Shaping a minibinder against the acetylase RimI

A histidine sits on a loop between helical stretches of our target, the ribosomal protein S18 acetylase RimI from Polaribacter, and a 91-residue minibinder lays a helix across it. The complexes we look at are computer models, and every binding outcome is a prediction drawn from them rather than a measurement.

Here is the target: MNDLEIRPYEDKYHKDFKKINLHWLNKFELYEKADDALLNHPEVFIKNGATILLAHLDSKIVGTICVNPIEKTLNEILKFAVIDGYKGLGIGKKLMNCGIDICKQNKVKTIILESSSKLKDALKMYEKFGFQHIKVKNTHFVTADIKMELKLK

And here is the starting binder: NSDSDEKEEEIKKELKKELKELIERLKKIAESVKDKDSPFKNLPEEEKDEIYSLASSLLYYGAKILKGEDKELLKRTVKYAKEVLKELESR

A model of the two together, with the target as the first chain:
């Protein structure tokens, strides 16, 4: 019905990328300095192999996801977010499916993520995609008290 | 095979050493960009903020890659860090 498209990040959408993610980080008091690298300089990640996808709904940017290589067959998900008020439209599901498809195309075997117990809706979505809780060790983000992984076939 | 593994480990060791040196140069820039004596002292504050932000972001990303074992990610990161440093140090 509405035209929902998932497209690669472009620098002209940098402000949208930052705003969408900062909204959620600030709302749940999860912002920390470690977030600045990706938020301020997504080009650093992209130039080094990351893929950032944006959800376009009727020409509005309504969601983000970053898939970042860590090892040859291990990627991480960063900055997965949908604008408040646009939930329930399948945007998060479509973003995640596209991110997982990229990982499969790149022969990734495992996807990990760090999250917070404060983000209950996000955790429910990760569980629906088959992510499983794993031991919280060596987290990149100090505010992360949840770590999950998805094993790909 | 042990010969291939040994060569790959030596290459990764050299890349990690090189990345470590580049990280130290980026750290120095980030820590000193706003100093009175810095090479950037005559730049507008907005440009100093951008140099700090970029150097800090690449330092953070590089430190993450330094902990890994992926030779190709190390190579990419070393190459990119050299390009960024070359641009910043030419100012």
């Amino acid at each position: 019905m509405n035209d929902l498209e998932i497209r690669p990040y472009e620098d002209k959408y940098h402000k949208d990328f930052k705003k969408i993610n900062l909204h959620w980080l600030n709302k749940f008091e999860l912002y920390e300095k470690a977030d600045d690298a990706l938020l301020n300089h997504p080009e650093v990640f992209i130039k080094n192999g990351a893929t950032i996808l944006l959800a376009h709904l009727d020409s509005k940017i309504v969601g983000t996801i970053c898939v970042n290589p860590i090892e040859k067959t291990l990627n991480e998900i960063l900055k997965f977010a949908v604008i408040d008020g646009y939930k329930g439209l399948g945007i998060g599901k479509k973003l995640m499916n596209c991110g997982i498809d990229i990982c499969k195309q790149n022969k990734v075997k495992t996807i990990i993520l760090e999250s917070s117990s404060k983000l209950k809706d996000a955790l429910k979505m990760y569980e629906k995609f088959g992510f499983q809780h794993i031991k919280v060790k060596n987290t990149h983000f100090v505010t992360a008290d949840i770590k999950m992984e998805l094993k790909l076939k | 095979n042990s010969d291939s593994d040994e060569k790959e480990e030596e290459i990764k060791k050299e890349l990690k050493k090189e990345l470590k040196e580049l990280i130290e140069r980026l750290k120095k820039i980030a820590e000193s960009v706003k100093d009175k004596d810095s090479p950037f002292k005559n730049l507008p504050e907005e440009e100093k903020d951008e140099i700090y932000s970029l150097a800090s972001s690449l330092l953070y990303y590089g430190a993450k890659i330094l902990k890994g074992e992926d030779k190709e990610l190390l190579k990419r990161t070393v190459k990119y860090a050299k390009e960024v440093l070359k641009e910043l140090e030419s100012r």

That histidine is His41. On the binder's second helix, Ser53 and Leu54 hydrogen-bond to it, Tyr60 and Tyr61 cover nearby target helices, and Lys64 forms a salt bridge with target Glu76. The binder's following loop and third helix meet target Pro69 through Lys72, then Asn48, Lys47 and Val44. Each round makes changes to the best binder so far, the incumbent.

We begin with Y60M+E69K, and predicted binding stays about the same. Methionine only grazes the target where the tyrosine ring lay against Ala34, Ala37 and His140. Binder position 69 keeps its hydrogen bond to target Glu71 despite the charge reversal, as a backbone bond can. We keep the starting design.

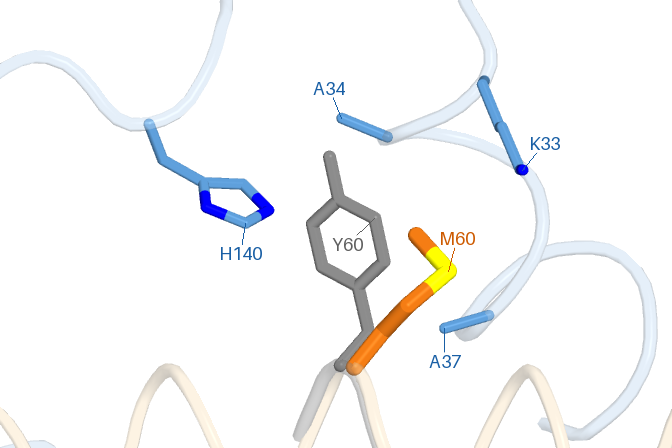
Y60M is shown near target Lys33, Ala34, Ala37 and His140, with the old side chain gray, the new one orange and target residues blue. The close-ups each come from a single predicted structure, whose polar contacts are dashed; the text counts only contacts that most of the models share.

Round two, Y61S+G68Y, is disfavored by the calculation. Serine still reaches target Asn48 but gives up the ring's hydrophobic contacts with Val44 and Phe45. The new Tyr68, at the end of the second helix, meets target Pro69, Glu71 and Lys72, while the salt bridge to Glu76 disappears. The losses seem to outweigh the gains.

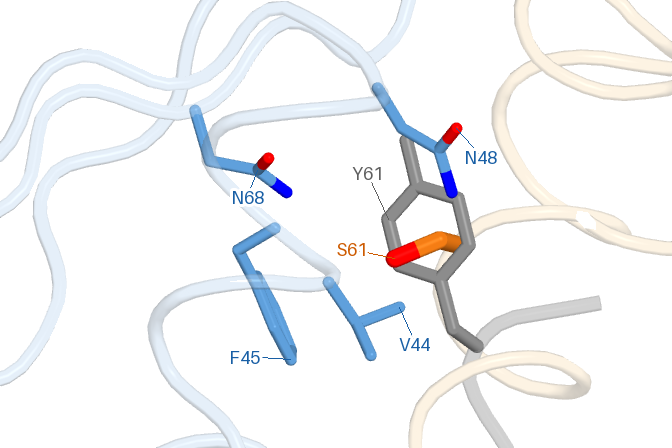
Y61S appears beside target Val44, Phe45 and Asn48.

Next comes Y60F+I65M, which is predicted to improve binding. Phenylalanine drops the hydroxyl and, in this model, the contact with target His140, but keeps a ring against Ala34 and Ala37. Methionine reaches target Ile70, where the shorter isoleucine had no lasting partner. Both put nonpolar side chains on nonpolar surface, so either could be responsible, and both carry forward.

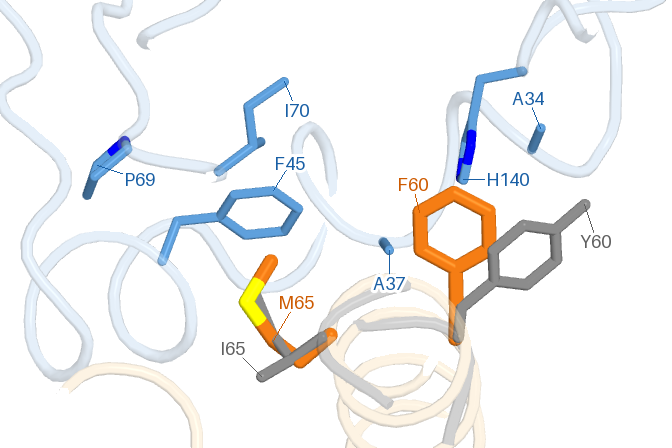
Y60F+I65M is drawn with target Ala34, Ala37, Phe45 and Ile70.

With G68Y+R76K in round four, the modelled interaction gets stronger. Glycine offered almost no surface, whereas tyrosine lies against target Ile70, Glu71 and Leu74. On the third helix, lysine gives up arginine's hydrogen bond to the backbone of target Asn48. Elsewhere, binder Lys67 and Asp70 gain bonds to the target backbone at Asn138 and Lys72, as the loop's backbone bonds to Glu71 go. Tyr68 also appeared in round two, so its context evidently matters. This pair joins the incumbent.

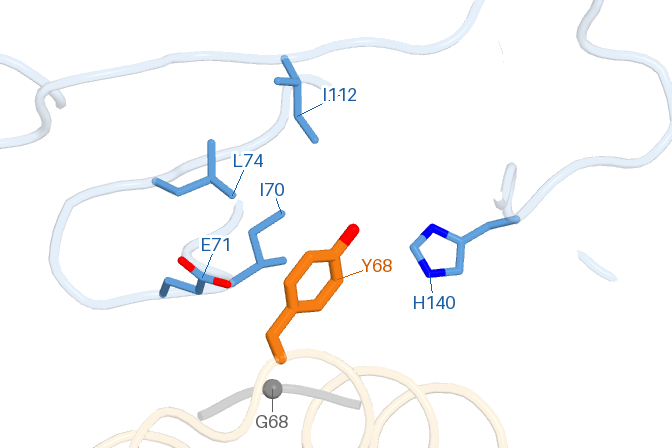
G68Y is seen among target Ile70, Glu71 and Leu74.

Round five brings D35E+D70S, and predicted binding is much weaker. Binder position 35 makes no steady contact either way. Asp70 rested against target Glu71 and Lys72 and bonded to the latter's backbone, while serine merely brushes them. Binder Lys64 loses packing too. The change at 70 is the likelier cause.

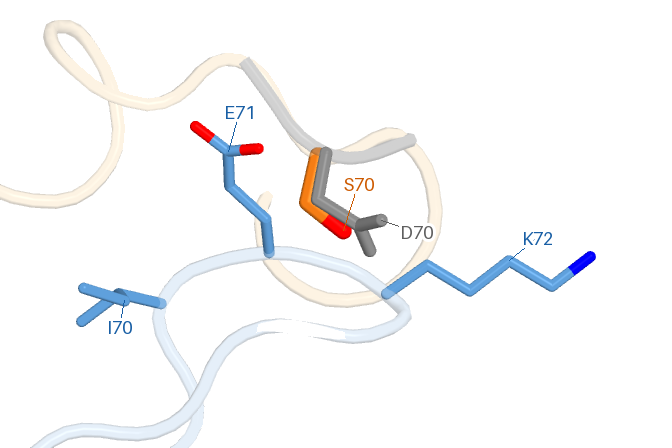
D70S faces target Ile70, Glu71 and Lys72.

The pair K67N+D70L is strongly disfavored. The model cannot place this binder reliably, so we can reason only from what is removed. Asparagine may be too short to reach the backbone of target Asn138 as lysine did, and leucine has no polar side-chain group to offer the backbone of Lys72.

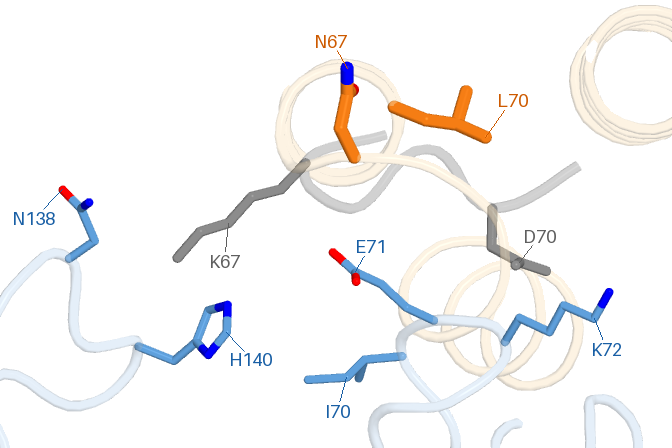
K67N+D70L is overlaid on the earlier pose, near target Glu71, Lys72 and Asn138.

In round seven, S2D+Y68D is predicted to impair binding severely. No dependable arrangement emerges. Binder Ser2, on the first helix, had no stable target contact, so suspicion falls on position 68. There, aspartate would remove a ring from target Ile70 and Leu74 and put a negative charge near Glu71.

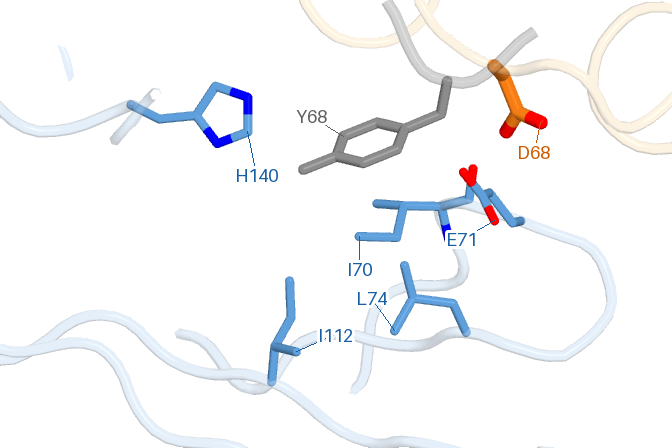
Y68D is superimposed on the earlier pose, beside target Ile70, Glu71 and Leu74.

Now take Y61W+L73R, which is predicted to destabilize the complex greatly. Its geometry is uncertain. In the incumbent, Tyr61 fits against target Val44 and Phe45 and bonds to the backbone of Asn48, while Leu73 covers target Pro69, Ile70 and Glu71. Tryptophan may be too bulky for the first site, and arginine too polar for the second.

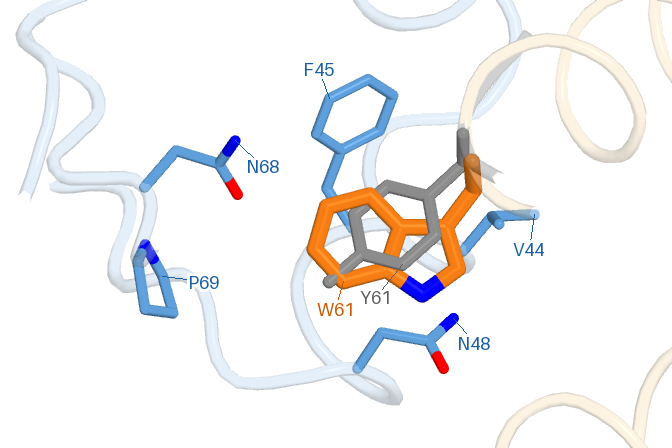
Y61W is shown with target Val44, Phe45, Asn48 and Pro69.

Round nine is S53T+L54R, and the modelled interaction weakens. Both positions keep their hydrogen bonds to target His41, but threonine loses serine's close fit against it. Binder Tyr61 also slips off target Val44, although new hydrogen bonds form to Asn68 and Asn48. Perhaps those polar gains cannot repay the lost packing.

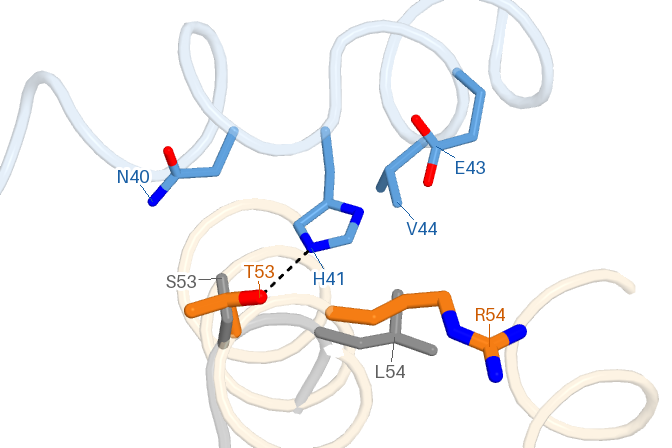
S53T+L54R appears alongside target Asn40, His41, Glu43 and Val44.

For S57Y+D70N, predicted binding is far weaker, and the model settles on no trustworthy placement. Binder Ser57 sits close against target Ala37 and His41, where a tyrosine probably has no room. Asparagine at 70 keeps aspartate's shape but removes the negative charge beside target Lys72, which may add to the cost.

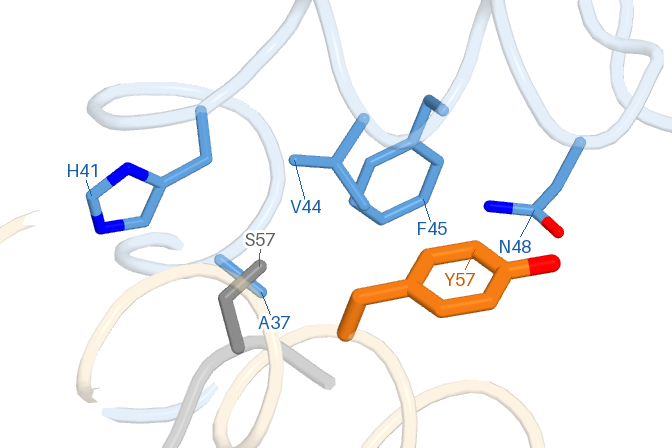
S57Y is drawn among target Ala37, His41, Val44 and Phe45.

Round eleven, T77Q+Y80K, is heavily disfavored by the calculation. On the third helix, Thr77 only skimmed target Asn48, but Tyr80 spread across Val44, Lys47 and Asn48. Lysine would trade that broad ring for a positive charge near target Lys47. Without a reliable structure for the variant, this remains an inference.

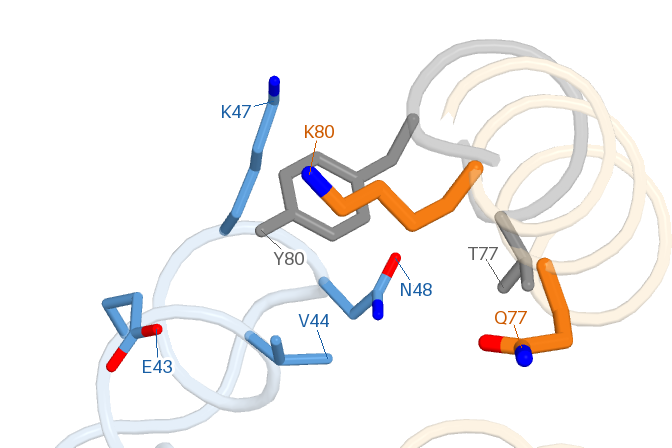
T77Q+Y80K is pictured with target Glu43, Val44, Lys47 and Asn48.

With L58F+K64R, the modelled interaction gets much weaker. At first sight the contacts look good: phenylalanine reaches target Val44 more fully than leucine, and arginine keeps the Glu76 salt bridge while bonding to His140. Yet lysine's packing on target Ile70 and Glu76 goes, and binder Tyr61 and Tyr80 loosen their hold on Asn48. The contacts do not fully explain so large a drop.

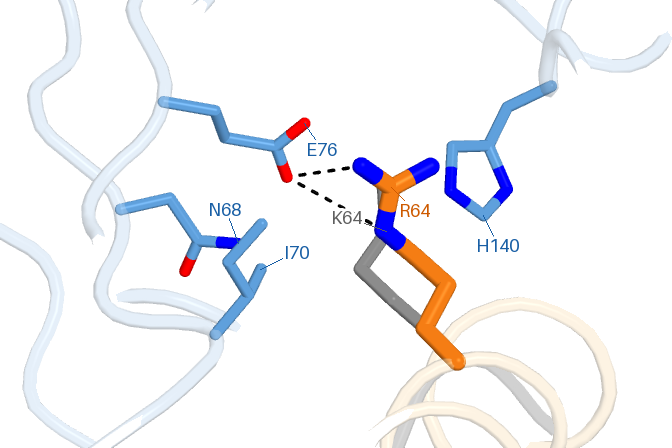
K64R sits among target Ile70, Glu76 and His140.

Round thirteen, E50V+K67R, leaves predicted binding essentially unchanged. Binder position 50 hardly meets target His41 in either form. Arginine keeps the bond to the backbone of target Asn138 and adds packing there and a bond to His140, while binder Ser53 loses packing on His41. The added contacts bring no clear net benefit, and the incumbent stays.

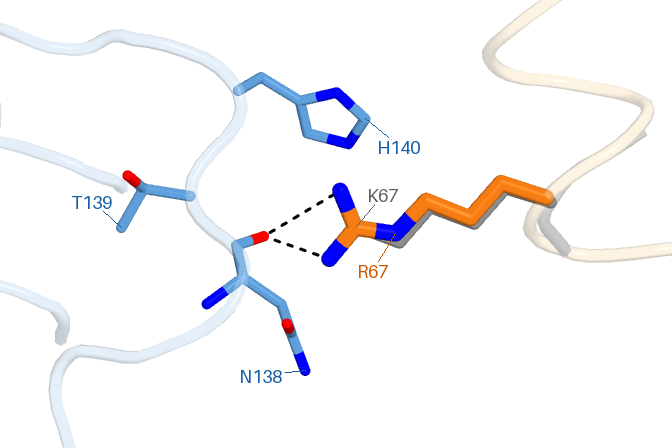
K67R is shown by target Asn138, Thr139 and His140.

Then comes L54F+L73Y, predicted to impair binding sharply. Phenylalanine preserves the contacts with target His41 and adds Val44. Tyrosine keeps target Pro69 and Glu71 but loses leucine's contact with Ile70. That hydrophobic contact may matter, though so modest a shift leaves the size of the effect unexplained.

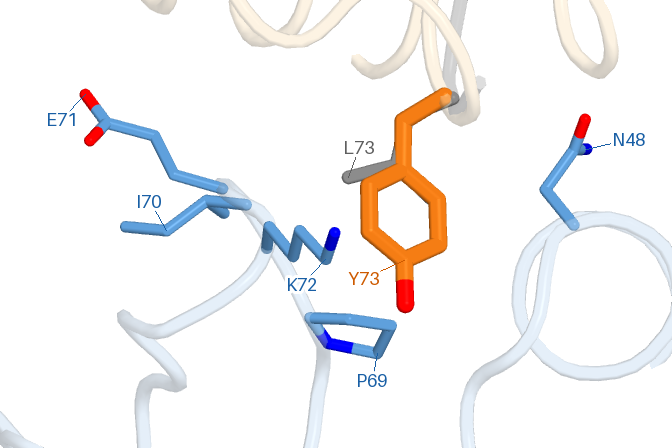
L73Y appears next to target Pro69, Ile70 and Glu71.

In round fifteen, K64P+T77V makes predicted binding far weaker, with no credible docked structure. Proline cannot replace lysine's salt bridge to target Glu76, and it probably distorts the second helix as well. Valine at 77 removes a hydroxyl that was at most marginally involved with target Asn48, so it seems the milder change.

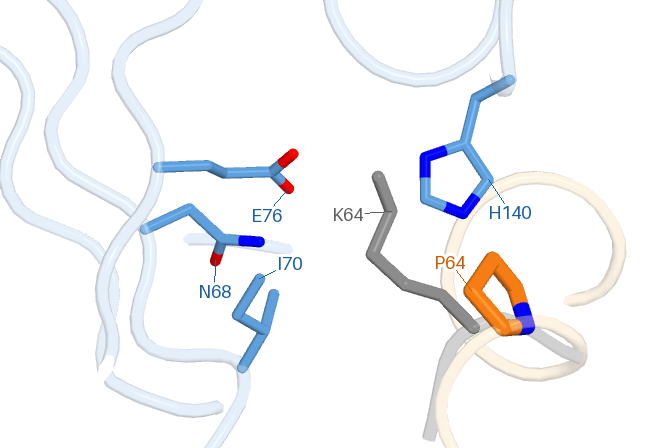
K64P is placed on the earlier pose, near target Ile70, Glu76 and His140.

The combination S57W+F60Y is predicted to destabilize the complex severely, and its placement is unresolved. Phe60 lay against target Ala37 and Phase45's neighborhood on the helical face, and the starting design accommodated tyrosine there. The stronger suspect is tryptophan, which, like tyrosine before it, would crowd serine's small space beside target Ala37 and His41.

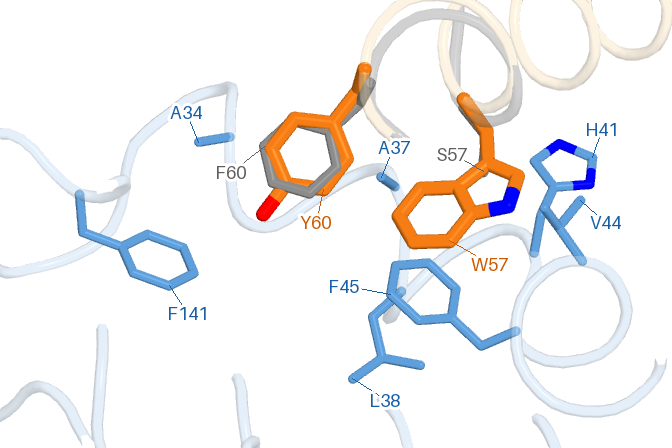
S57W+F60Y is laid over the earlier pose, with target Ala34, Ala37, His41 and Phe45.

Round seventeen tries L54I+K76R, and the calculation disfavors it. Isoleucine keeps leucine's contacts with target His41, and arginine regains its bond to the backbone of Asn48, so the contacts offer no explanation. Isoleucine's branching near the backbone may suit the helix less well, or lysine may be preferable at 76.

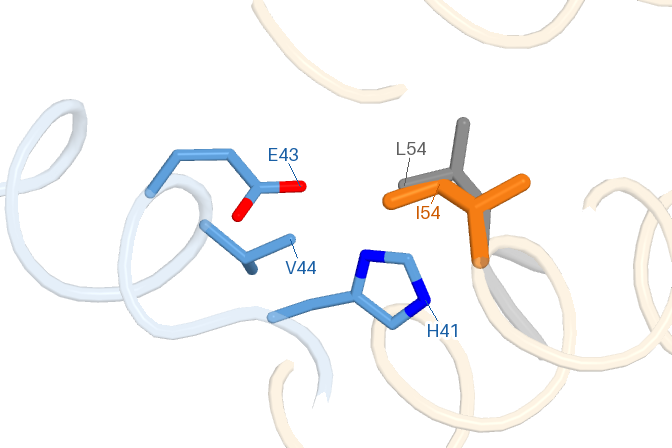
L54I is seen beside target His41, Glu43 and Val44.

With Y52E+S57A, predicted binding is stronger. Glutamate gives up tyrosine's hydrogen bond to target Lys33 and finds no steady partner. Alanine loses serine's bond to the backbone of target Ala37 but still nestles against Ala37 and His41, and binder Tyr61 loses its bond to Asn48. A small, helix-favoring methyl group may suit this tight spot, though we cannot separate the two changes. Both are kept.

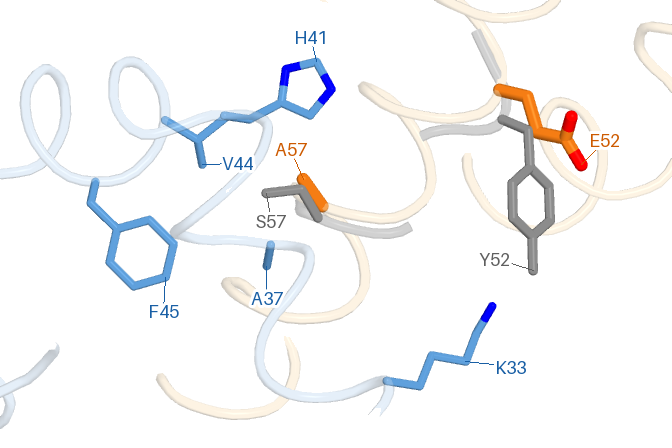
Y52E+S57A is drawn with target Lys33, Ala37 and His41.

That gives us the best design overall, Y52E+S57A+Y60F+I65M+G68Y+R76K, with a confidently modelled interface and much stronger predicted binding than the start.

Here is its sequence: NSDSDEKEEEIKKELKKELKELIERLKKIAESVKDKDSPFKNLPEEEKDEIESLASALLFYGAKMLKYEDKELLKKTVKYAKEVLKELESR

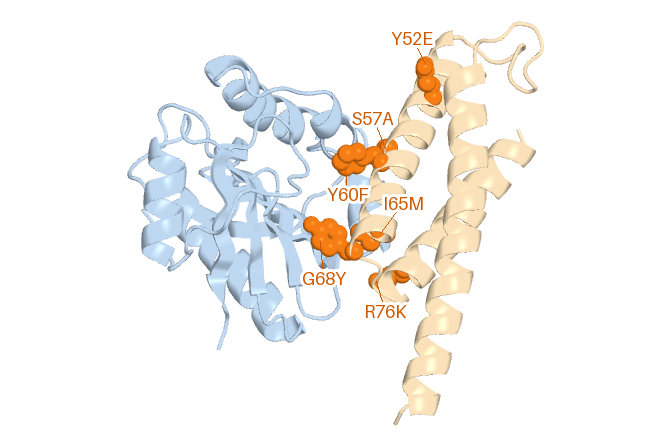
The whole final complex shows the target in pale blue, the binder in pale orange, and side chains that differ from the start as orange spheres.

So what does this target want? Bearing in mind that the changes came in pairs, the predictions favor a close fit around target His41, made by binder Ser53, Leu54 and a very small residue at 57. They favor binder rings at 60, 61 and 80 over the target's helical surface, with Tyr68 and Leu73 around target Ile70. Met65 belongs to a favored pair, although its contact does not persist in the final model. For polar anchors, they favor binder Lys64 against target Glu76, Asp70 beside target Lys72, and lysine or arginine at 67 reaching target Asn138.

They argue against bulk at binder position 57, proline in the second helix, charged replacements at 68, 73 or 80, and giving up Asp70. An extra hydrogen bond is no guarantee here, and the predictions tend to favor designs that preserve the snug packing already in place.